Interviewer: A tryptophan offers its broad ring from a strand of our target, the ribosomal silencing factor RsfS from Acidimicrobiia.

The target sequence is: MASVRQASPVSSGVHALQPSPTDTGAEVPPLVQAAVDGAAEMSAERIVALDVGDVLAITDWFIIASAPNARRVRRIAELMEAHVKAAGGPGPLRTEGLDEAHWVLLDFGEFVAHIFHEPSREYYDLERLWSDVPRREFG

The starting minibinder, 94 residues long, is: RRIVINRRGRVRVPSSRRRSLIGPREVTVRGRRFLYFKRVYVDEEGDVSLVAISFIYYPEDGGDPELYTVVLEAPDLDEEEIVEILEEFLEELE

The two are predicted to dock like this:
């Protein structure tokens, strides 16, 4: 294997080598941390923050989390918004998916939160698309 | 003007012009599954001047999903226009 340590800034060098399966130690901005804290307070499952700013045009960070049912998904969204506000951040520019709560999107501009009903998280497998970006797992 | 950026590319648009994000939206084009997100950007007059479409392509053979972003200097696009972009994308895979 080329020992670029996966830290090489090669924009086309993404590969599916046996990557680290977990946390890469990415430093998380304060408002992203606040959103994560809100999700954790409502016992969101498998909370992950992905530093996508170098590879995705539409935002700098994704937060991905899930819950076993729609009611919990909606409460996680509410708590994330409340915690971001308490930390001095904005409300979401847009919220999608609250009615069905299979995939809720909170667009905070500089980061986007994705809150899934667990089967939908597995179905869309969004995380696989960014398996090569810096990430933090919370738990 | 249109710029196609795969998952490794970056669009250099100031964040202060970033506006609403639409999505996720699922569409099927020529039997192929896509998810897409749309973000619009405004100029100094507040008019939409640039649209970014990020879409996820799910290959028929079960290969890994692929992420692309198309950036257009254009007014906002509706779903029919986005489907046209996806049709062009599929033609270029041939």
């Amino acid at each position: 294997m080329a020992s670029v340590r996966q830290a090489s800034p090669v924009s086309s060098g993404v590969h599916a080598l046996q990557p680290s399966p977990t946390d890469t130690g990415a430093e998380v901005p304060p408002l992203v941390q606040a959103a994560v804290d809100g999700a954790a307070e409502m016992s969101a499952e498998r909370i992950v923050a992905l530093d996508v700013g170098d590879v995705l045009a539409i935002t700098d960070w994704f937060i991905i989390a899930s819950a076993p049912n729609a009611r919990r998904v909606r409460r996680i969204a509410e708590l994330m918004e409340a915690h971001v506000k308490a930390a001095g951040g904005p409300g979401p520019l847009r919220t999608e998916g609250l009615d069905e709560a299979h995939w809720v999107l909170l667009d905070f501009g500089e980061f986007v939160a994705h809150i899934f009903h667990e089967p939908s998280r597995e179905y869309y497998d969004l995380e696989r698309l960014w398996s090569d970006v810096p990430r933090r797992e919370f738990g | 003007r249109r710029i196609v950026i795969n998952r490794r590319g970056r669009v250099r648009v100031p964040s202060s012009r970033r506006r609403s994000l639409i999505g996720p939206r699922e569409v099927t084009v020529r039997g192929r599954r896509f998810l897409y997100f749309k973000r619009v950007y405004v100029d100094e007059e507040g008019d939409v001047s640039l649209v970014a479409i990020s879409f996820i392509y799910y290959p028929e053979d079960g290969g890994d999903p692929e992420l692309y972003t198309v950036v257009l200097e254009a007014p906002d696009l509706d779903e029919e226009e986005i489907v046209e972009i996806l049709e062009e994308f599929l033609e270029e895979l041939e």

How should we read what follows?

Designer: The structures are computed rather than measured, so every effect on binding is a prediction too. Each step makes swaps in the best binder so far, the reference, and is compared with it. Swapped residues always belong to the binder, and the partners they touch to the target.

Interviewer: Take R18Y/F37N. R18 hydrogen-bonds to the target's G109 backbone, and F37 rests against I58, W103 and H114. What happens?

Designer: The variant ranks lower, with no reliable placement on the target. Small, polar asparagine probably covers that largely hydrophobic patch poorly, though the change at 18 may also matter.

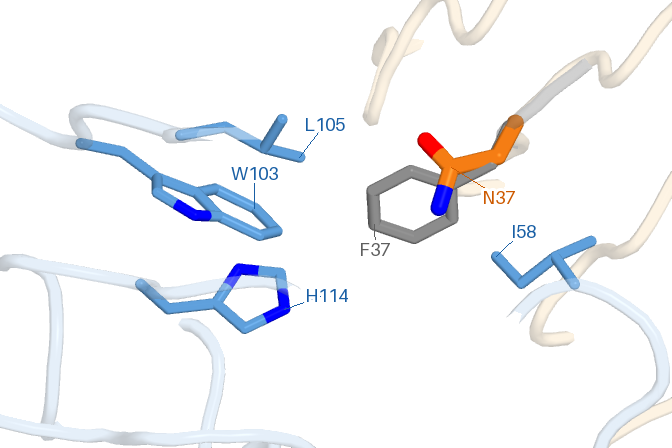
F37N laid onto the earlier pose, with the old side chain gray, the new one orange, and target residues I58, W103, L105 and H114 blue. The close-ups each come from a single predicted structure, whose polar contacts are dashed; the text counts only contacts that most of the models share.

Interviewer: And E26D/L35E/L67A? E26 grazes the target's Y123 and Y124, L35 lies against W103 and Y124, and L67 against L56 and W130.

Designer: Predicted binding is weaker, and the pose is uncertain. Charging one leucine and shortening the other plausibly removes nonpolar cover from the target's aromatic rings.

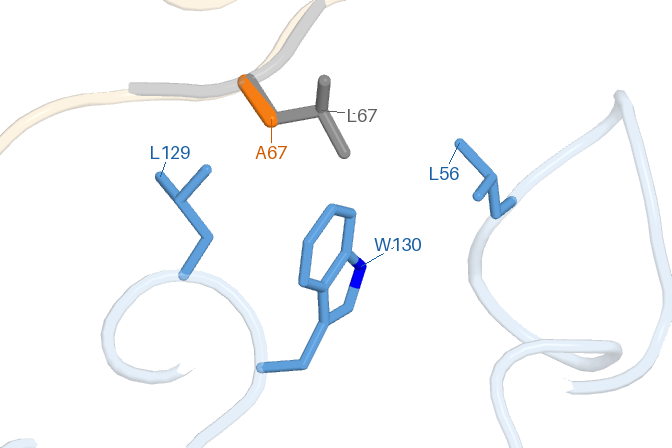
L67A laid onto the earlier pose, beside target L56, L129 and W130.

Interviewer: In L21Y/Y58F/P65E, the loop residue L21 nestles among the target's I58, L105, D107 and V112. Y58 skims Y124, and P65 touches L129.

Designer: This comes out behind in the prediction, without a dependable pose. Tyrosine may be too bulky for the leucine's niche, but its effect isn't isolated.

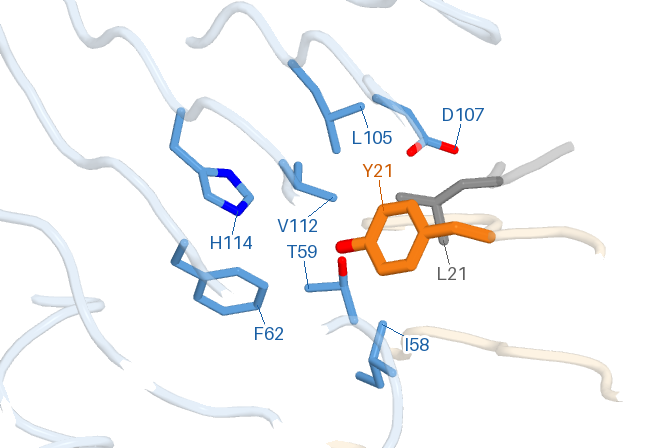
L21Y among target residues including I58, L105, D107 and V112.

Interviewer: What about V4R/F37W/S54N? V4 has no lasting partner, F37 meets I58, W103 and H114, and S54, on a strand, just reaches L56 and I58.

Designer: It ranks far higher, and all three swaps enter the reference. W37 lies against I58 and W103, while N54 presses on L56 and I58 and hydrogen-bonds to the backbone of A57 and I58. R4 finds no steady partner. The binder's L21 also gains a backbone hydrogen bond to D107. Fuller packing around the target's I58 is a likely reason, though neither interface swap can take sole credit.

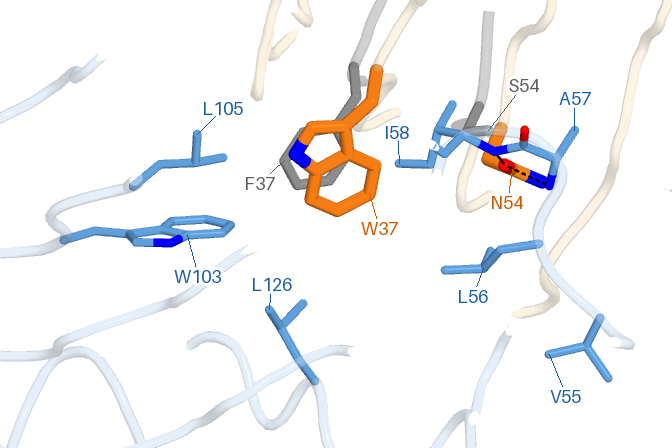
F37W and S54N with target residues including L56, A57, I58 and W103.

Interviewer: S16R/S20A/D64E changes loop residues. S16 has no regular contact, S20 touches L93, and D64 forms a salt bridge with R128.

Designer: The predicted effect is positive, so this becomes the reference. The pose shifts: A20 meets L93 and R94, and E64 keeps the bridge while leaning on R128. R16 stays free. The binder's R8 now bonds to D132 and the L129 backbone, and its Y41 to the A57 backbone, while its T69 loses a bond to V55. The benefit may come from that overall reseating.

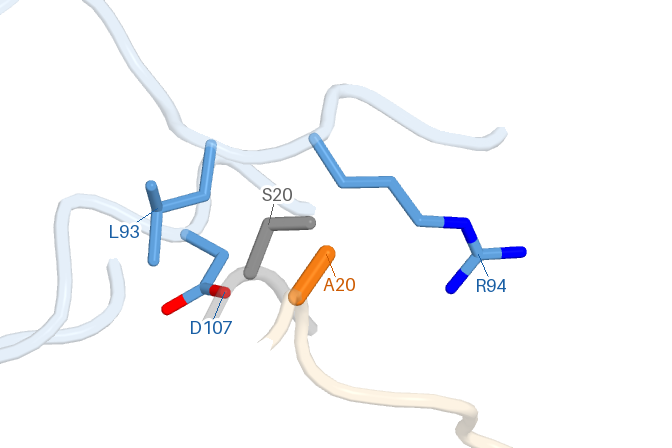
S20A beside target L93, R94 and D107.

Interviewer: How does R8F/L35I/E66G fare? R8 holds D132 and the L129 backbone, L35 covers W103 and Y124, and E66 brushes L129.

Designer: It falls far behind in the prediction, and no clear pose emerges. Phenylalanine can make neither of arginine's polar links, which is one plausible cause.

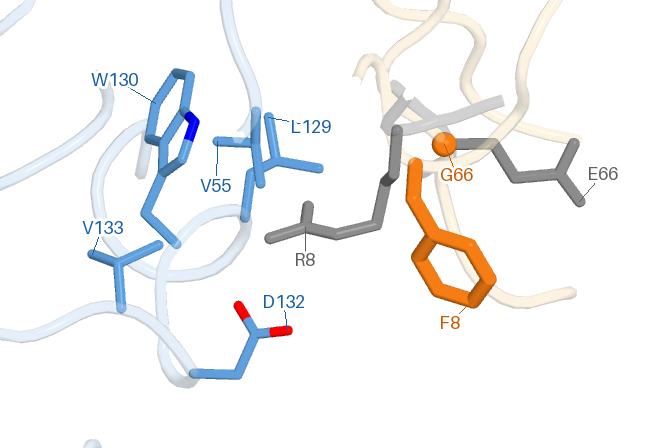
R8F and E66G laid onto the earlier pose, near target L129, W130 and D132.

Interviewer: Consider E26V/I56V/T69I, all on strands. I56 sits against L129, while E26 only grazes Y124, and T69 grazes V55 and A57.

Designer: Predicted binding is much weaker, with no trustworthy placement. Shortening 56 and removing two polar groups could contribute, but these modest contacts don't explain so large a drop.

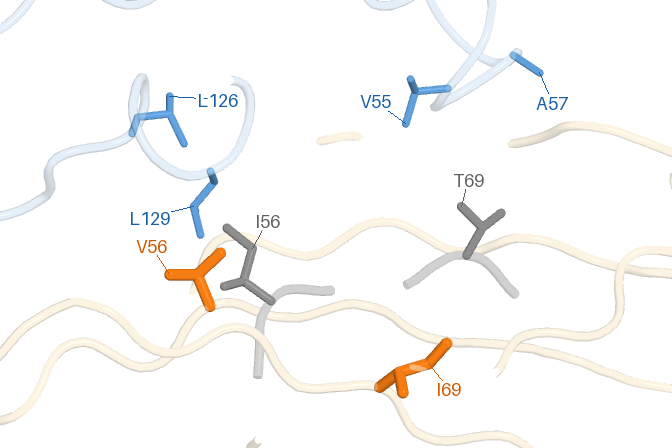
I56V and T69I with target V55, A57, L126 and L129.

Interviewer: And P24Y/N54V? P24 rests on W103 and L105, and N54 has its packing and backbone bonds along the target's loop from L56 to I58.

Designer: That ranks far lower. Y24 keeps both partners and bonds to the W103 backbone. V54 still packs but loses the hydrogen bonds. The pose shifts, taking the binder's A20 off L93 and its A52 off A57. Either the larger ring or the branched valine might disturb the fit.

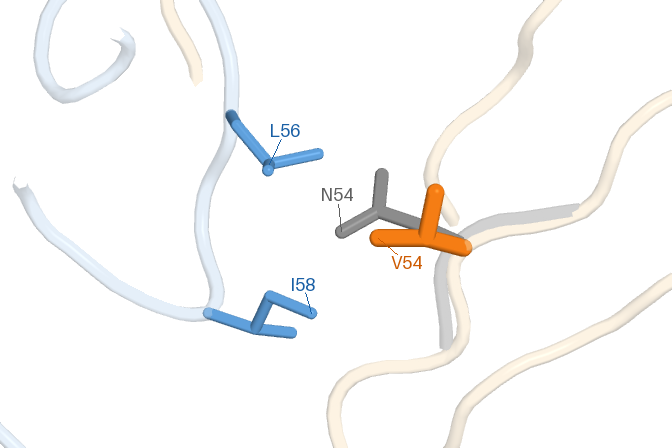
N54V by target L56 and I58, with the old binder laid onto the new pose.

Interviewer: N54P/L90A replaces that same asparagine, along with a helix leucine that has no steady target contact. What follows?

Designer: It comes out ahead in the prediction, and both swaps join the reference. P54 packs against L56 and I58, A90 stays out of contact, and the binder's E26 gains a hydrogen bond to Y124. So asparagine's hydrogen bonds are dispensable here. Proline's compact ring may simply fit this loop well.

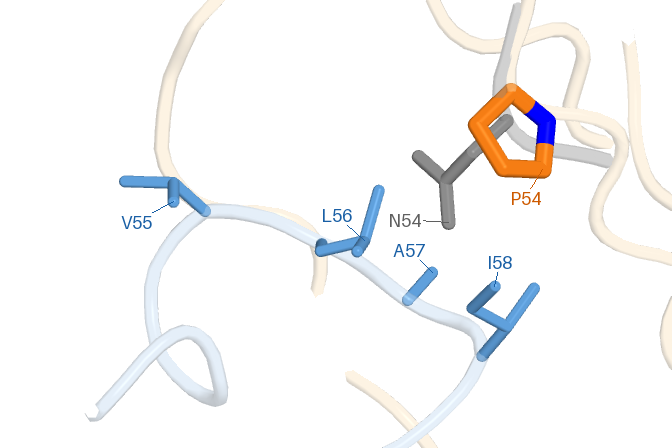
N54P beside target V55, L56, A57 and I58.

Interviewer: With R25N/Y41L/P65I, the old R25 pairs with E96 but sits near the like-charged R94. Y41 bonds to the A57 backbone, and P65 touches L129.

Designer: The predicted effect is negative. I65 still meets L129, but N25 and L41 have no steady partners, and the binder's E64 loses its bridge to R128. The lost polar links seem to outweigh any relief from repulsion.

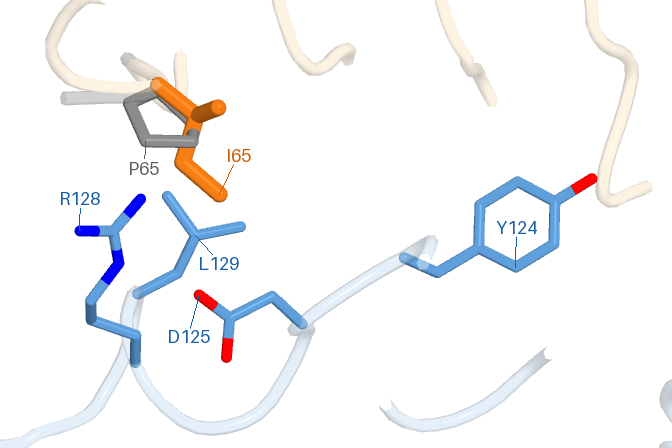
P65I with target Y124, D125, R128 and L129.

Interviewer: What of V13I/I22V/E64D? V13 touches A57, I22 skims R94, and E64 pairs with R128.

Designer: It ranks about level, so the reference stays. I13 keeps A57, V22 has no lasting contact, and D64 both packs against R128 and bridges to it. These conservative swaps apparently preserve what matters.

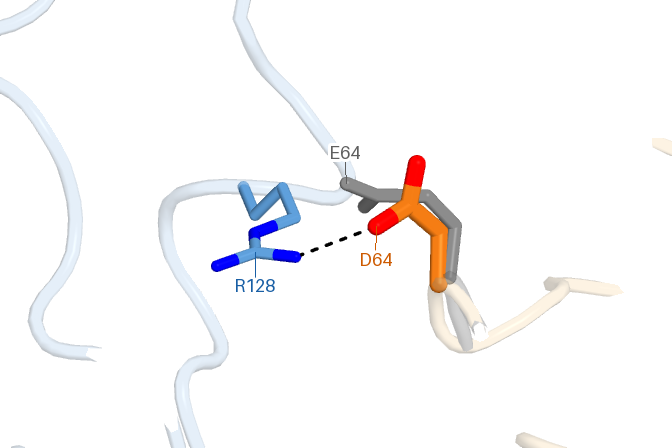
E64D by target R128, with the old binder laid onto the new pose.

Interviewer: Now L35R/W37F/L67I. L35 contacts W103, W37 spans I58, W103 and L126, and L67 rests on W130.

Designer: Predicted binding is far weaker, and the binder's position is unresolved. A charge and a smaller ring beside the target's W103 probably spoil the hydrophobic packing, and the reshaped 67 may add to that.

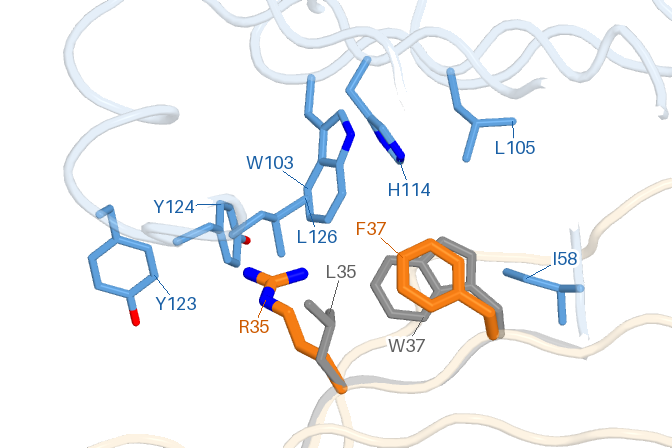
W37F and L35R laid onto the earlier pose, near target I58, W103, Y124 and L126.

Interviewer: And R8W/V11L/Y41I? R8 links to D132 and L129, V11 touches A57, and Y41 bonds to that alanine's backbone.

Designer: This step ranks lower. L11 keeps A57, but I41 hardly reaches it and W8 has no stable partner. In a shifted pose, the binder's R12 gains a bridge to D51 while its W37 leaves I58. The new contacts apparently don't repay the lost ones.

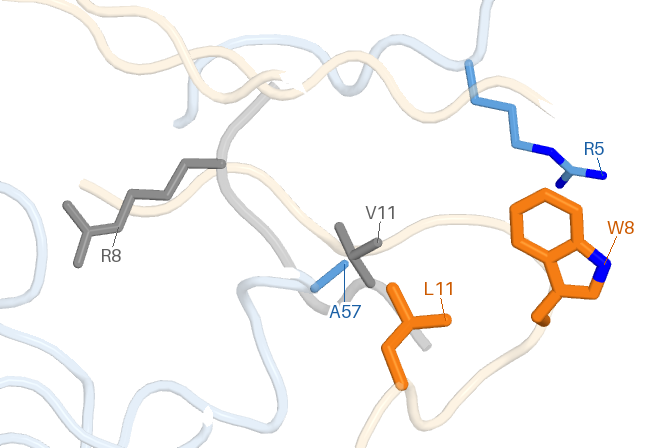
R8W and V11L with target R5 and A57, the old binder laid onto the new pose.

Interviewer: In L21W/G23Y/E26Y, L21 occupies its niche by I58 and V112, G23 grazes E96 and L105, and E26 bonds to Y124. The result?

Designer: It lands far behind in the prediction, with no convincing pose. As with tyrosine at 21, I suspect crowding, this time perhaps at 23 as well.

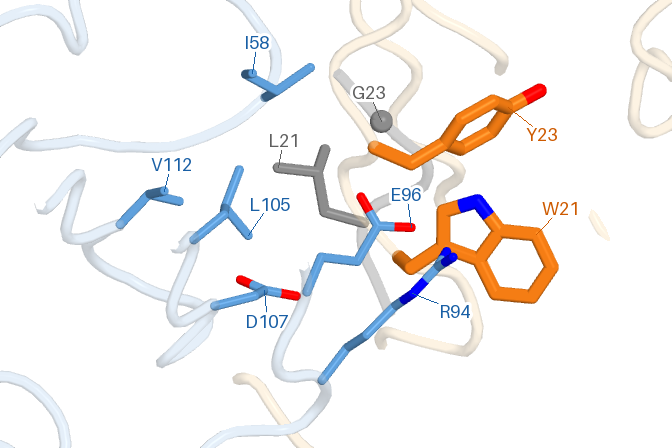
L21W and G23Y laid onto the earlier pose, near target I58, E96, L105 and V112.

Interviewer: Take A52Q/P54T/E80D. A52 touches A57, P54 meets L56 and I58, and the helical E80 has no regular partner.

Designer: The predicted effect is strongly negative. Q52 reaches A57 and I58, T54 only brushes its partners, and D80 stays free. Despite some gains elsewhere, the binder's L21 loses V112 and its W37 loses I58. Threonine, like valine earlier, branches near the backbone, which may suit 54 poorly, though the longer Q52 could also be responsible.

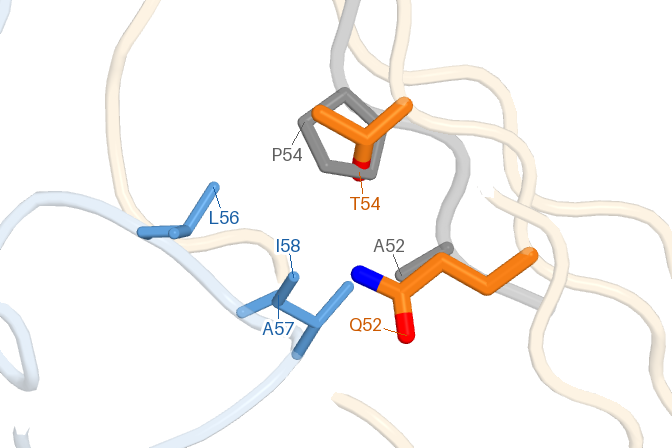
A52Q and P54T beside target L56, A57 and I58.

Interviewer: How about G23K/I56F? G23 lies just within reach of E96 and L105, and I56 rests on L129.

Designer: It ranks much lower. K23 lies along E96, W103 and L105 and adds hydrogen bonds, while F56 reaches W130 as well as L129. But the binder's P24 leaves L105, and its E26 and R33 lose their bonds to Y124 and Y123. Added bulk may buy local contacts at the expense of others.

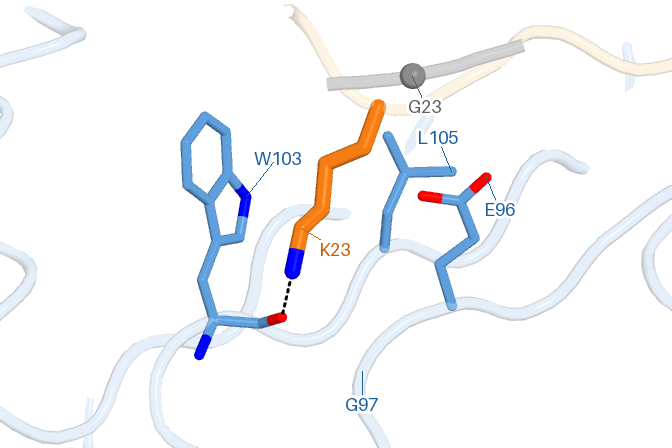
G23K with target E96, G97, W103 and L105.

Interviewer: Then L35Y/R39V/E64D. L35 touches W103, and E64 pairs with R128. R39 lies on I58, bridges to D107 and bonds to the I58 and G109 backbones.

Designer: Predicted binding is much weaker. Y35 keeps W103 and adds a bond to Y124, V39 retains only packing on I58, and D64 scarcely reaches R128. The pose shifts, with the binder's R19 taking over links to I58 and D107 while its A20 leaves L93 and R94. Losing R39's polar network is a plausible cause, especially as E64D is tolerated in an earlier step.

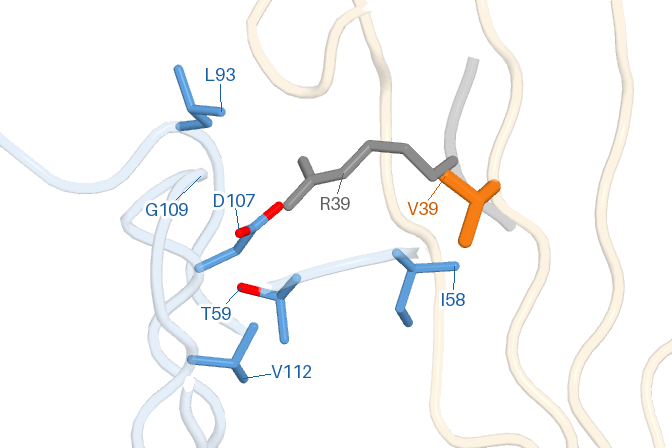
R39V among target residues including I58, D107 and G109.

Interviewer: What does R16N/R33L/Y41D do? R16 skims E110, R33 hydrogen-bonds to Y123, and Y41 to the A57 backbone.

Designer: It comes out far behind in the prediction. N16 and D41 lack steady contacts, and L33 merely grazes Y123. As the pose shifts, the binder's L21 and P24 lose L105, and its R39 loses the D107 bridge. The two removed hydrogen bonds may help keep the central contacts aligned.

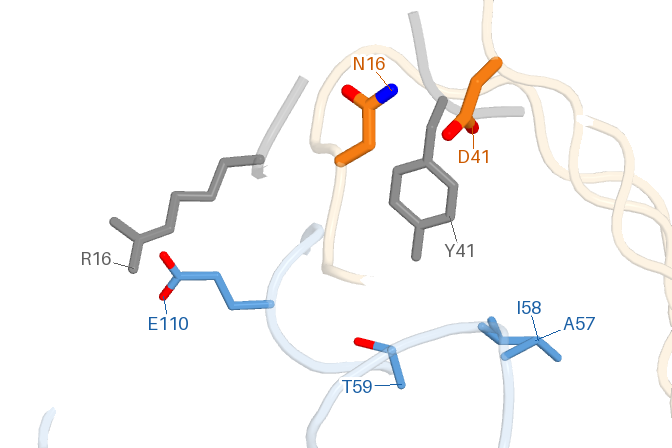
Y41D and R16N with target A57, I58, T59 and E110.

Interviewer: And R8Q/R18N/G23N? R8 holds L129 and D132, R18 lies against G109 and E110, and G23 brushes E96 and L105.

Designer: The variant ranks far lower. Q8 keeps the L129 backbone bond but loses the salt bridge, N18 only skims L93, and N23 presses on E96. Losing two arginines near acidic target residues probably hurts, as might any side chain at 23.

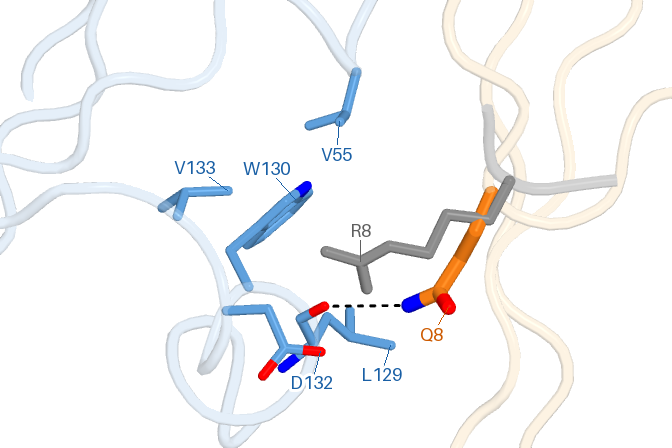
R8Q with target residues including L129, W130 and D132.

Interviewer: Which design is best overall?

Designer: The one carrying V4R/S16R/S20A/F37W/S54P/D64E/L90A. It ranks far higher than the start, with a confidently predicted interface.

Its sequence is: RRIRINRRGRVRVPSRRRRALIGPREVTVRGRRFLYWKRVYVDEEGDVSLVAIPFIYYPEDGGEPELYTVVLEAPDLDEEEIVEILEEFAEELE

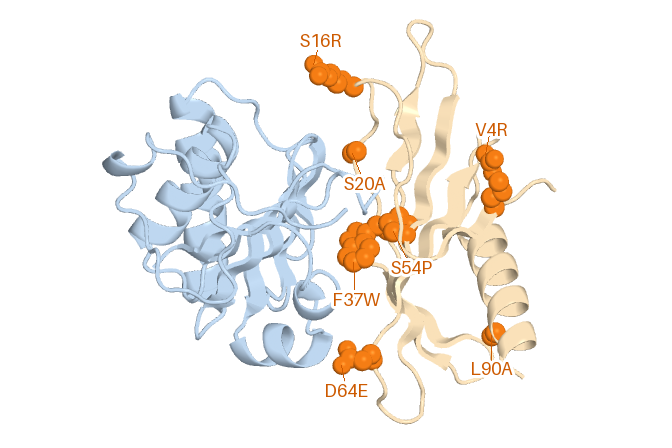
The final complex, with the target pale blue, the binder pale orange, and side chains that differ from the start as orange spheres.

Interviewer: So what does this target want from a binder?

Designer: The predictions favor well-fitted hydrophobic cover over the target's I58, W103 and L105, supplied by leucines at binder positions 21 and 35, proline at 24 and tryptophan at 37. They favor compact residues along the target's L56 to I58 loop, with alanine at 52 and proline at 54. The binder's nonpolar I56, P65 and L67 cover the target's L129 and W130.

Around that, they favor long side chains making polar links: binder R39 to target D107 and nearby backbone, R8 to D132, R25 to E96, R33 to Y123, Y41 to the A57 backbone, and either acid at 64 to R128.

They disfavor aromatics at 21, charge at 35, smaller residues at 37, valine or threonine at 54, and replacing the glycine at 23. Because the swaps come in groups, each preference is an inference. Above all, the predictions argue against adding contacts that displace the existing ones.